Target, the bacterial large ribosomal subunit protein uL24: MMSARIKKGDMVEIVAGNDKGARGEVIRVARKNGKIRVAVQGANIRKKHQKQQQVAGARQNLAPGIIQFEGLMDISNVMLIDPKEDKPTRVGSRRNEKGKLESRVARRSGEALGK

Starting design, a 94-residue minibinder: MEELAKLFEERFGVTAEELENALSFIAIVLELDEEDVKIQFKAALDVVKKHDDKKKLAKDIWIEVMRNVDPEEDPEELDPYGEDFIKRLNKLLN

Predicted complex (target, then binder):
């Protein structure tokens, strides 16, 4: 499928789920088993306990050992923010005469987003 | 993991526990499933076997892991997690 895609670095708004309305930069796009998921800076924050290291002969209470990170969410939960309209938009493609992608575009305003 | 841990201990004096802790950071922040964790270990081992420069080791491990678990992305553009992993592993290497 020749589709414009949300990419790392894009500003997006979360449009479904617990973080609906939050905005942030896409920091990771994960593709696996035909599914696309994204991590958005500041959104879907998860905490996970990392195993504590043992210190020889002593029990240490290491700093919480909790890693806080942006959890992956389905790409359907986010929409790119149109830089001109400052509103969520679907992403379109502008292609040259040879059929190669020239730019992604914000479909709401037609504004070019780059490749 | 046993082969990777032996190489790290022999070359850098990093214990298996320290290495496991550093690598588990990757698995957590990338939400790797069991299959991808195996890919992570193989990727890291491949890098360590080829490397003679510990200054680049952490970055090359991150890049190779990302290349194998998410091949459609360009892993040479580091994200904050890649930067944090590199810092964590470099502390162990020095």
């Amino acid at each position: 499928m020749m589709s414009a895609r949300i990419k790392k670095g894009d500003m997006v708004e979360i449009v479904a789920g617990n973080d609906k309305g939050a905005r942030g930069e896409v920091i990771r796009v994960a593709r696996k088993n035909g599914k696309i998921r994204v991590a958005v800076q500041g959104a879907n924050i998860r905490k996970k306990h990392q195993k504590q290291q043992q210190v020889a002969g002593a029990r240490q209470n290491l700093a919480p050992g909790i890693i806080q990170f942006e959890g992956l969410m389905d790409i359907s939960n986010v929409m790119l923010i149109d830089p001109k309209e400052d509103k969520p938009t679907r992403v379109g493609s502008r292609r040259n005469e040879k059929g190669k992608l020239e730019s992604r575009v914000a479909r709401r305003s037609g504004e070019a987003l780059g490749k | 993991m046993e082969e990777l841990a032996k190489l790290f201990e022999e070359r850098f004096g990093v214990t298996a526990e320290e290495l496991e802790n550093a690598l588990s950071f990757i698995a957590i922040v990338l939400e790797l499933d069991e299959e991808d964790v195996k890919i992570q270990f193989k990727a890291a081992l491949d890098v360590v076997k080829k490397h003679d420069d510990k200054k680049k080791l952490a970055k090359d491990i991150w890049i190779e892991v990302m290349r194998n678990v998410d091949p459609e992305e360009d892993p040479e553009e580091l994200d904050p997690y890649g930067e944090d992993f590199i810092k964590r592993l470099n502390k162990l290497l020095n």

The site lay across several target strands and their adjoining loops, where nonpolar I27, I67 and F69 sat among basic residues such as R28, R31, K32 and K48. The starting binder met it mainly with helix 2 and the following loop, with further contacts from helix 3, a later loop and helix 5. All structures and effects on binding described here came from computation, and none was measured. Each candidate was made from the best design so far, initially the starting design, and compared with it.

The first candidate changed F to K at position 25 and D to Q at position 79. In helix 2, F25 had packed against target I67, while the loop residue D79 had only grazed target I27. According to the prediction, the pair made the binder much worse at holding the target, and it was dropped. No reliable pose emerged. A charged lysine probably suited the nonpolar I67 poorly, although the mutations were not tested separately.

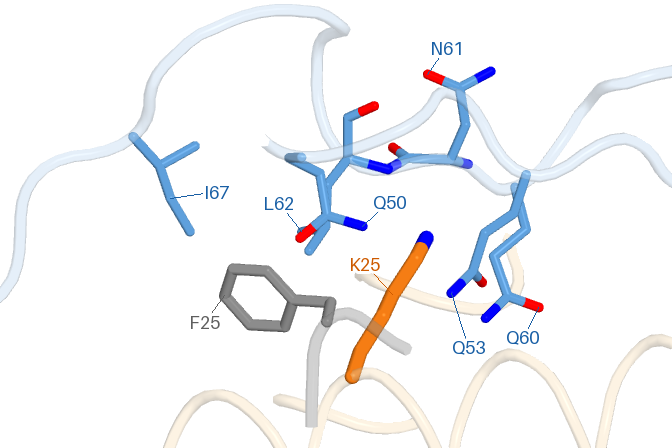
F to K at binder position 25 near target Q50, L62 and I67, with the old side chain gray, the new one orange and target residues blue. Throughout, dashed lines are the polar contacts of just the one model drawn; the text counts only contacts that most of the models share.

The next candidate combined E to K at position 72 with L to Y at position 78, both in loops. E72 had formed a salt bridge with target R31, and L78 had no steady contact. The predicted complex was far looser, and its geometry was uncertain. A lysine facing R31 could have turned attraction into repulsion, though the bulkier tyrosine may also have contributed.

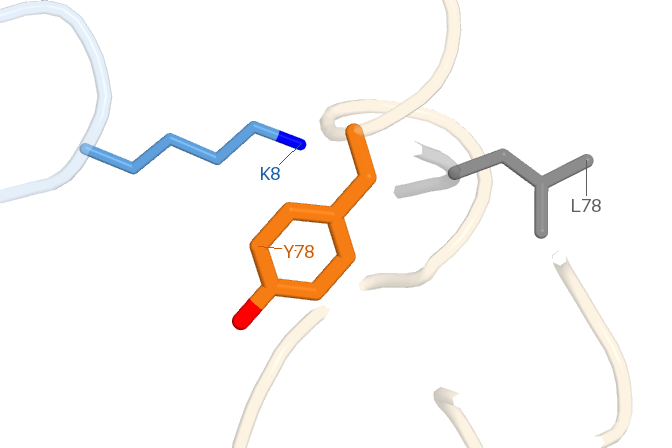
L to Y at binder position 78, with target K8.

Position 79, where the aspartate had just brushed target I27, was then changed alone from D to N. This variant was predicted to bind more tightly and became the best design so far. N79 hydrogen-bonded to the backbone of I27. Elsewhere, binder E77 gained packing against target K8, and binder E31 lost a hydrogen bond to the backbone of target L72. The likely advantage was that an amide, unlike a carboxylate, can donate a hydrogen bond to a backbone carbonyl.

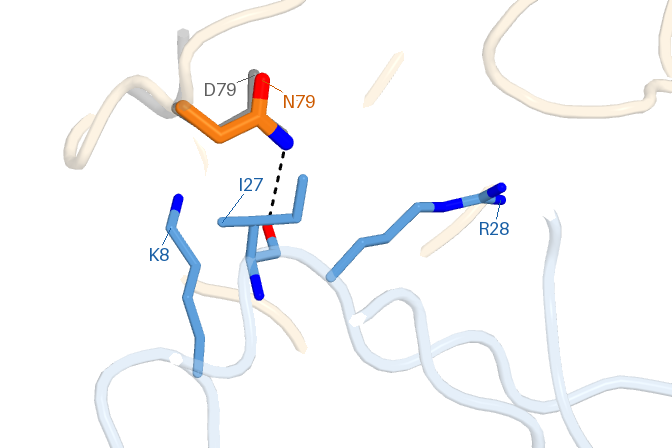
D to N at binder position 79, with target K8, I27 and R28.

Another candidate carried E to Y at position 18, in helix 2, and D to Y at position 33, in a loop. E18 had made no lasting contact, whereas D33 had paired with target K32. The variant was expected to bind less avidly and was set aside. Y18 packed on target L62 and Y33 on K32, but this packing apparently did not make up for the lost salt bridge and the removal of negative charge beside a basic surface.

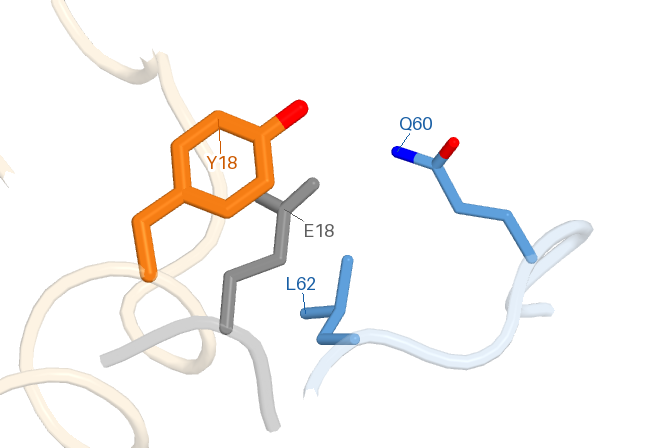
E to Y at binder position 18, with target Q60 and L62 and the earlier binder superposed on the new pose.

In helix 5, Y was changed to S at position 81. The tyrosine had packed on target I27 and F69 and hydrogen-bonded to target E70, including its backbone. Modelled binding dropped, so the tyrosine stayed. S81 made only glancing contact with F69, probably because serine was too short to cover the nonpolar patch or reach E70.

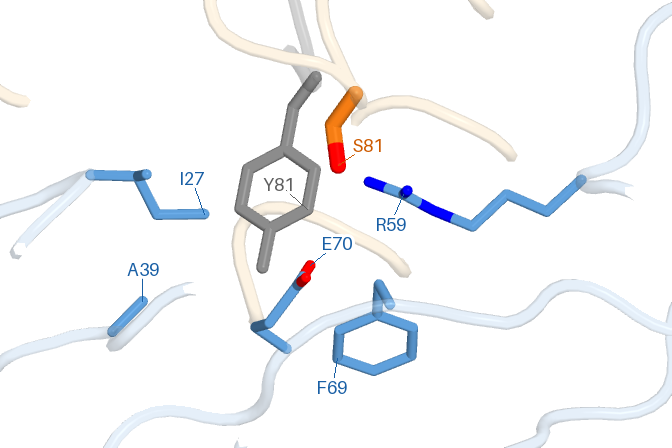
Y to S at binder position 81, with target I27, A39, F69 and E70.

V to A at position 29 was paired with P to A at position 80. Binder V29, in helix 2, had rested on target F69, and P80, in helix 5, had lightly touched target I27. The prediction made this binder far worse at holding the target and gave no dependable pose. Reduced nonpolar contact or loss of the proline's backbone constraint could each have been responsible.

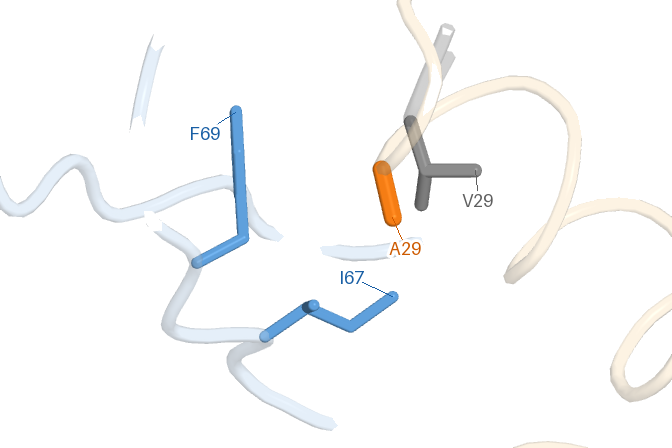
V to A at binder position 29, with target I67 and F69.

The following candidate changed E to N at position 31 and Y to F at position 81. The loop residue E31 had formed a salt bridge with target R46 and packed on target F69 and L72, while Y81 had lain against target I27, F69 and E70. The computed complex was much looser and could not be placed with confidence. Asparagine lacked the glutamate's charge and reach, and phenylalanine lacked the tyrosine's hydroxyl, so this candidate alone could not show which loss mattered.

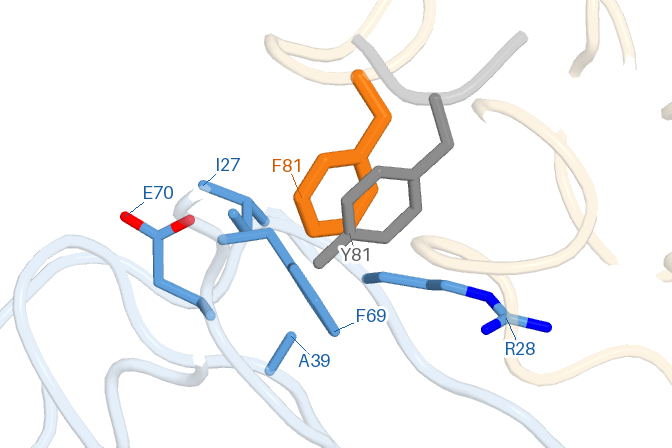
Y to F at binder position 81, with target I27, R28, A39, F69 and E70.

Y to F at position 81 was also combined with M to E at position 66. Y81 again began with its packing and its hydrogen bonds to target E70, and M66, in helix 4, had skimmed target R28. This variant was predicted to bind more tightly, and both mutations were carried forward. F81 packed on target I27, A39 and E70 without the hydrogen bonds, and E66 lightly touched target K8. Binder N79 gained packing on I27, and binder E31 regained its bond to the backbone of target L72. Better nonpolar packing or added negative charge may have helped. The tolerance of phenylalanine here suggested that the change at position 31 had harmed the preceding candidate.

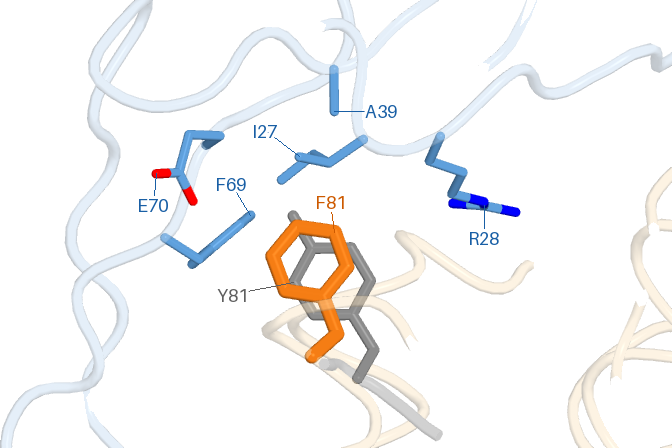
Y to F at binder position 81, shown among target I27, R28, A39, F69 and E70.

Next came D to E at position 36 and P to K at position 80. In helix 3, D36 had paired with target K32, and P80 now packed on target I27. The variant was expected to bind far less avidly, and no trustworthy pose was found. Because glutamate preserved the charge at position 36, the lysine replacing a nonpolar contact was the likelier cause, though this was not isolated.

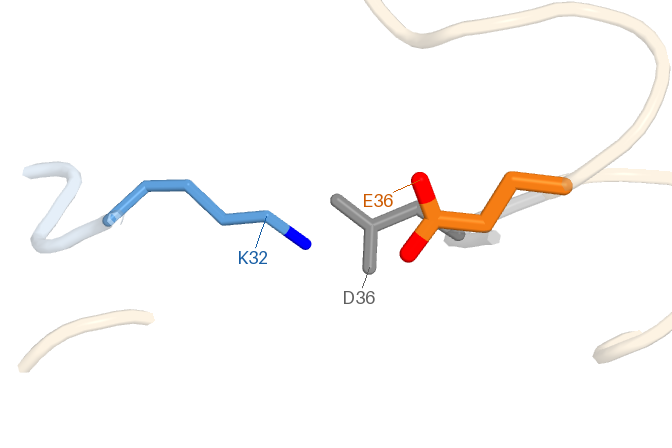
D to E at binder position 36, with target K32 and the variant superposed on the earlier pose.

L to G at position 30 was tried with F back to Y at position 81. L30, in helix 2, had packed on target R28 and bonded to it through its backbone, while F81 had contacted target I27, A39 and E70. Modelled binding fell sharply, leaving no well-defined pose. Since earlier designs had accommodated the tyrosine, suspicion rested mainly on the glycine, which removed a packing side chain and tends to destabilize helices.

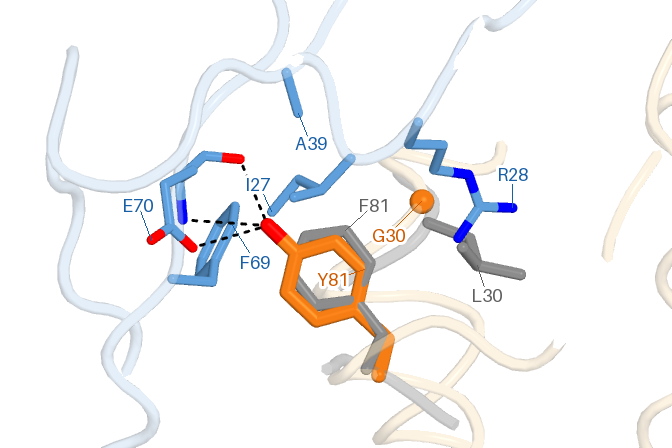
L to G at binder position 30 and F to Y at position 81, with target I27, R28, A39 and E70.

A further candidate carried I to F at position 28 and E to W at position 35. I28, in helix 2, had nestled against target K48, I67 and F69, and E35, in helix 3, had formed a salt bridge with target K32. According to the prediction, the binder held the target much less well, in no convincing arrangement. The phenyl ring may have crowded the isoleucine's niche, and tryptophan could not replace the charge pairing.

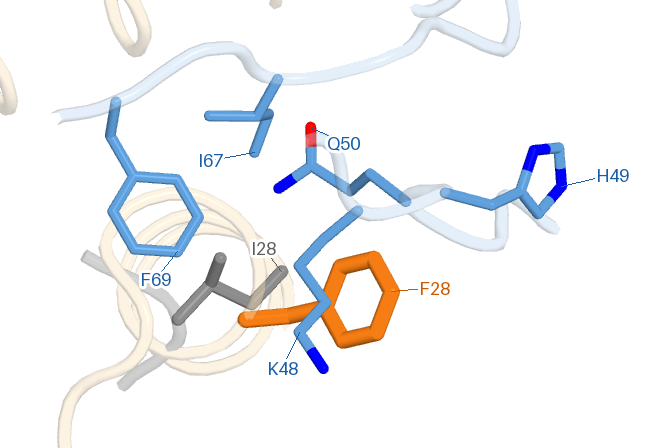
I to F at binder position 28, with target K48, I67 and F69 and the variant superposed on the earlier pose.

D was changed to Y at position 74, a loop residue whose backbone had hydrogen-bonded to target K8. The predicted complex was far looser, with no reliable pose. The former contact did not explain this, as it involved only the binder's backbone, but a large ring may have disturbed the shape of the loop.

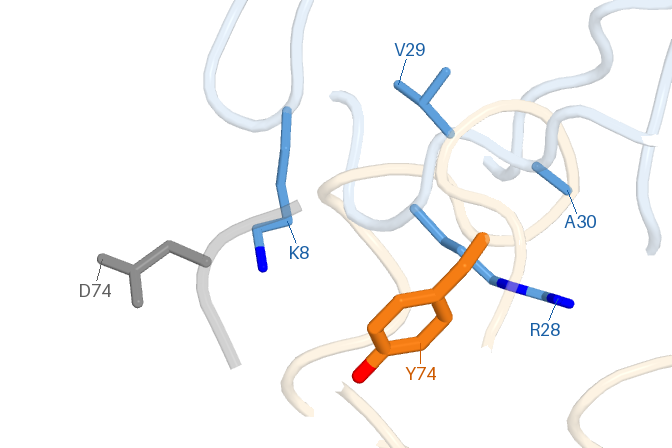
D to Y at binder position 74, with target K8, R28, V29 and A30 and the variant superposed on the earlier pose.

N to D at position 21 was combined with F to S at position 81. N21, in helix 2, had packed on target Q50, bonded to it through its backbone and hydrogen-bonded to the backbone of target K51. F81 had covered target I27, A39 and E70. The variant was predicted to bind much less tightly. D21 kept only the backbone bond to Q50, S81 scarcely reached target F69, and binder E77 left target K8 and approached the like-charged target E25. Loss of the ring probably hurt, as it had before, and the missing amide donor at position 21 may have compounded it.

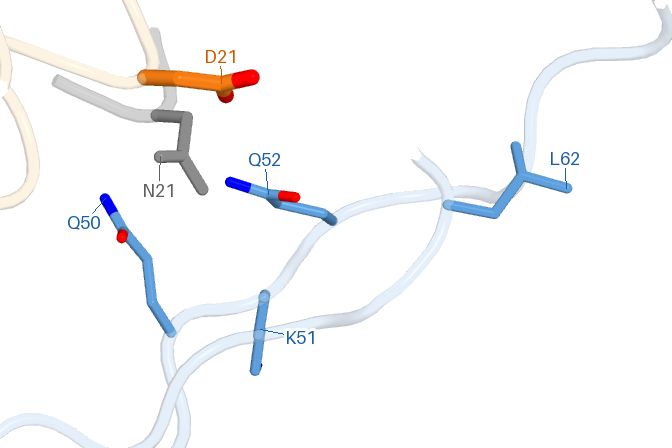
N to D at binder position 21, with target Q50, K51, Q52 and L62.

I to M at position 28 was tested alone, replacing the side chain that had packed on target K48, I67 and F69. The variant was expected to bind far less avidly. M28 still touched K48 and I67 but not F69. Binder E31 also lost its packing on F69, and binder N21 its packing on target Q50. Nonpolar character alone seemed insufficient, with the branched isoleucine fitting this surface better than a flexible methionine.

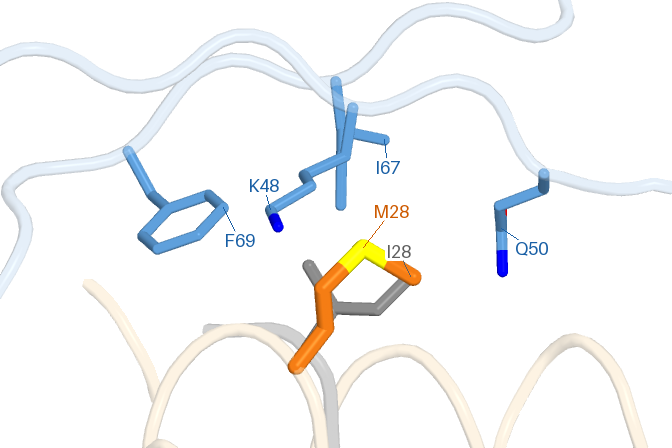
I to M at binder position 28, with target K48, Q50, I67 and F69.

P was changed to R at position 80, where the proline had lain against target I27. Modelled binding dropped steeply, and the pose was unresolved. Together with the alanine and lysine candidates, this suggested that the proline mattered for its compact packing or for shaping the backbone at helix 5.

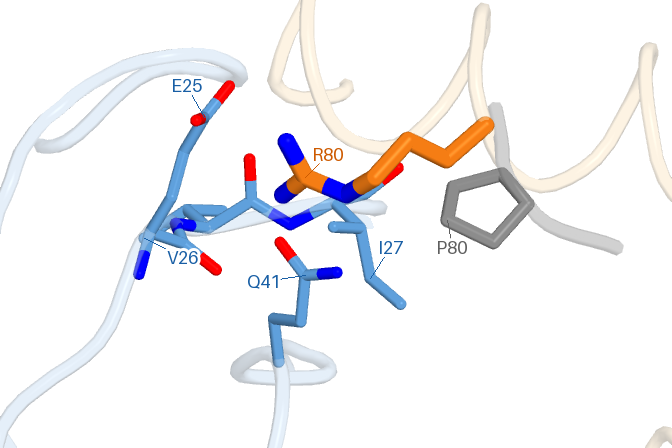
P to R at binder position 80, with target E25, V26, I27 and Q41 and the variant superposed on the earlier pose.

Another candidate changed D to N at both loop positions 70 and 74. D70 had formed a salt bridge with target R28, and the backbone of D74 had bonded to target K8. According to the prediction, the binder became better at holding the target, and both mutations were kept. N70 hydrogen-bonded to the backbone of target V29 and R31, while N74 had no steady contact. Binder E66 took over the salt bridge with R28, binder E73 packed on R31, and the backbone of binder L78 bonded to K8. The binder lost the backbone bond from L30 to R28, the salt bridge from E72 to R31 and the packing of E77 on K8. The loop appeared to have settled more favorably along the target strand, though neither mutation could be credited alone.

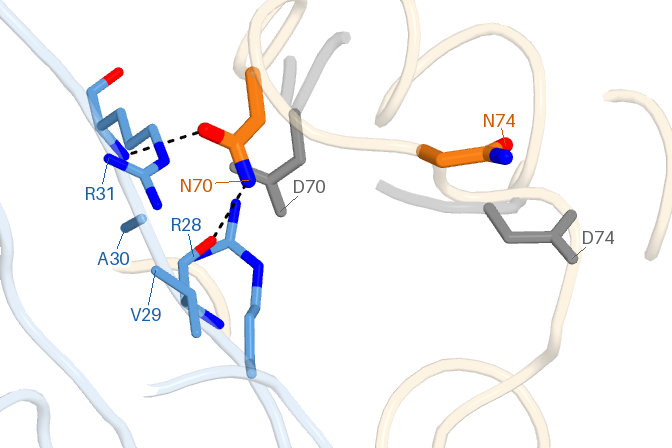
D to N at binder positions 70 and 74, with target R28, V29, A30 and R31.

E to R at position 72 was paired with R to E at position 88. E72 had packed on target R31, and R88, in helix 5, had hydrogen-bonded to target Q50. The computed complex was much looser and lacked a credible pose. Like the earlier lysine, an arginine at position 72 may have been repelled by R31, while glutamate at position 88 could not donate a hydrogen bond as arginine had.

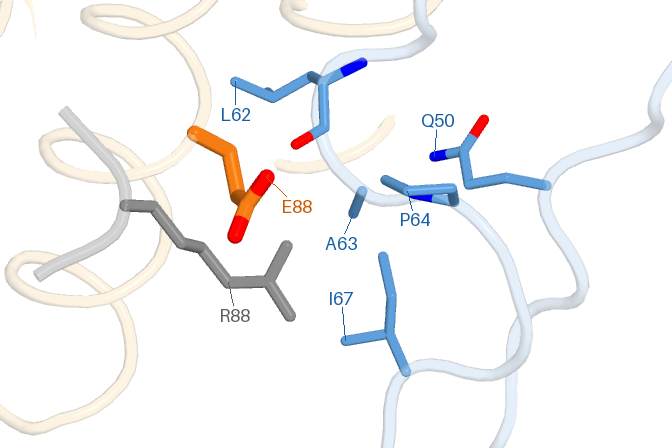
R to E at binder position 88, with target Q50, L62, P64 and I67.

Helix 2 then received F to H at position 25 and L to N at position 30. F25 had packed on target I67, and L30 on target R28. This variant was predicted to bind far less tightly, with its placement uncertain. Both mutations made a nonpolar contact more polar, which probably weakened packing, but their separate effects remained unknown.

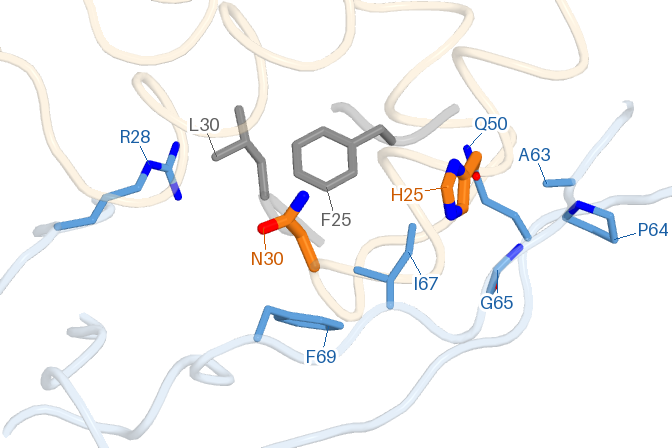
F to H at binder position 25 and L to N at position 30, with target R28, I67 and F69 and the variant superposed on the earlier pose.

E was changed to Q at position 66, where the glutamate now paired with target R28. The variant was expected to bind much less avidly and was discarded. Q66 made no steady contact. Binder N70 lost its bond to the backbone of target R31, and binder E73 lost its packing and salt bridge with R31, although the earlier backbone bond from binder L30 to R28 and salt bridge from binder E72 to R31 returned. As glutamine is nearly the same size as glutamate, the negative charge was probably what had anchored this arrangement.

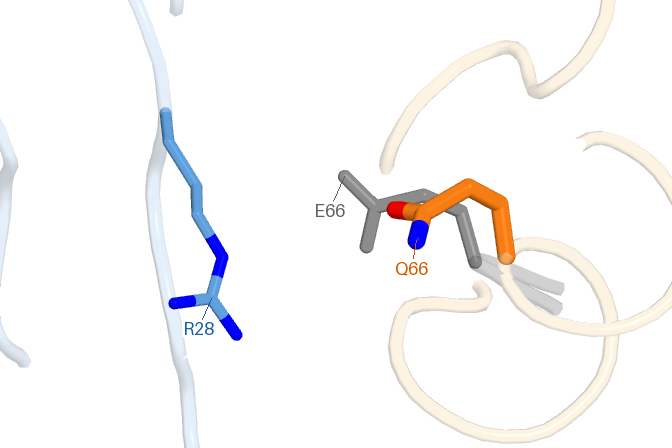
E to Q at binder position 66, with target R28.

The best design overall carried M to E at position 66, D to N at positions 70, 74 and 79, and Y to F at position 81. It was predicted to bind far better than the starting design, with a confidently modelled interface.

Final design: MEELAKLFEERFGVTAEELENALSFIAIVLELDEEDVKIQFKAALDVVKKHDDKKKLAKDIWIEVERNVNPEENPEELNPFGEDFIKRLNKLLN

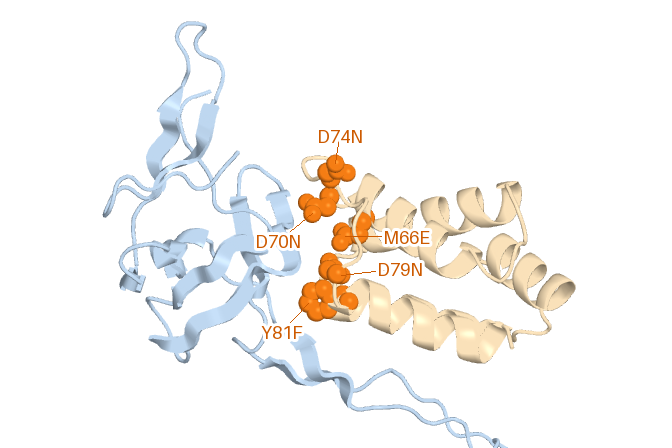
The whole final complex, with the target pale blue, the binder pale orange and the side chains that differ from the start as orange spheres.

The predictions favored a binder with closely fitted nonpolar contacts bordered by acidic ones. Binder F25, I28 and V29 covered target I67 and F69, L30 lay against target R28, and P80 and F81 covered target I27. Single mutations supported isoleucine at position 28, proline at 80 and an aromatic ring at 81, whereas evidence for positions 25, 29 and 30 came only from paired changes. Among the acidic residues, the best supported was binder E66 facing target R28. The final model also paired binder E31 with target R37 and R46, binder D33 and D36 with target K32, and binder E73 with target R31.

Near the target's backbone, the predictions favored neutral amides, with binder N70 bonding to target V29 and R31. Asparagine also outperformed aspartate at position 79, although its contact with target I27 was not evident in the final model. Binder N21, S24 and R88 supplied hydrogen bonds to target Q50. The changes to avoid, on these predictions, were shrinking or reshaping the nonpolar contacts or making them polar, neutralizing position 66, putting a bulky ring at position 74 and, less certainly, placing a positive charge at position 72 beside target R31.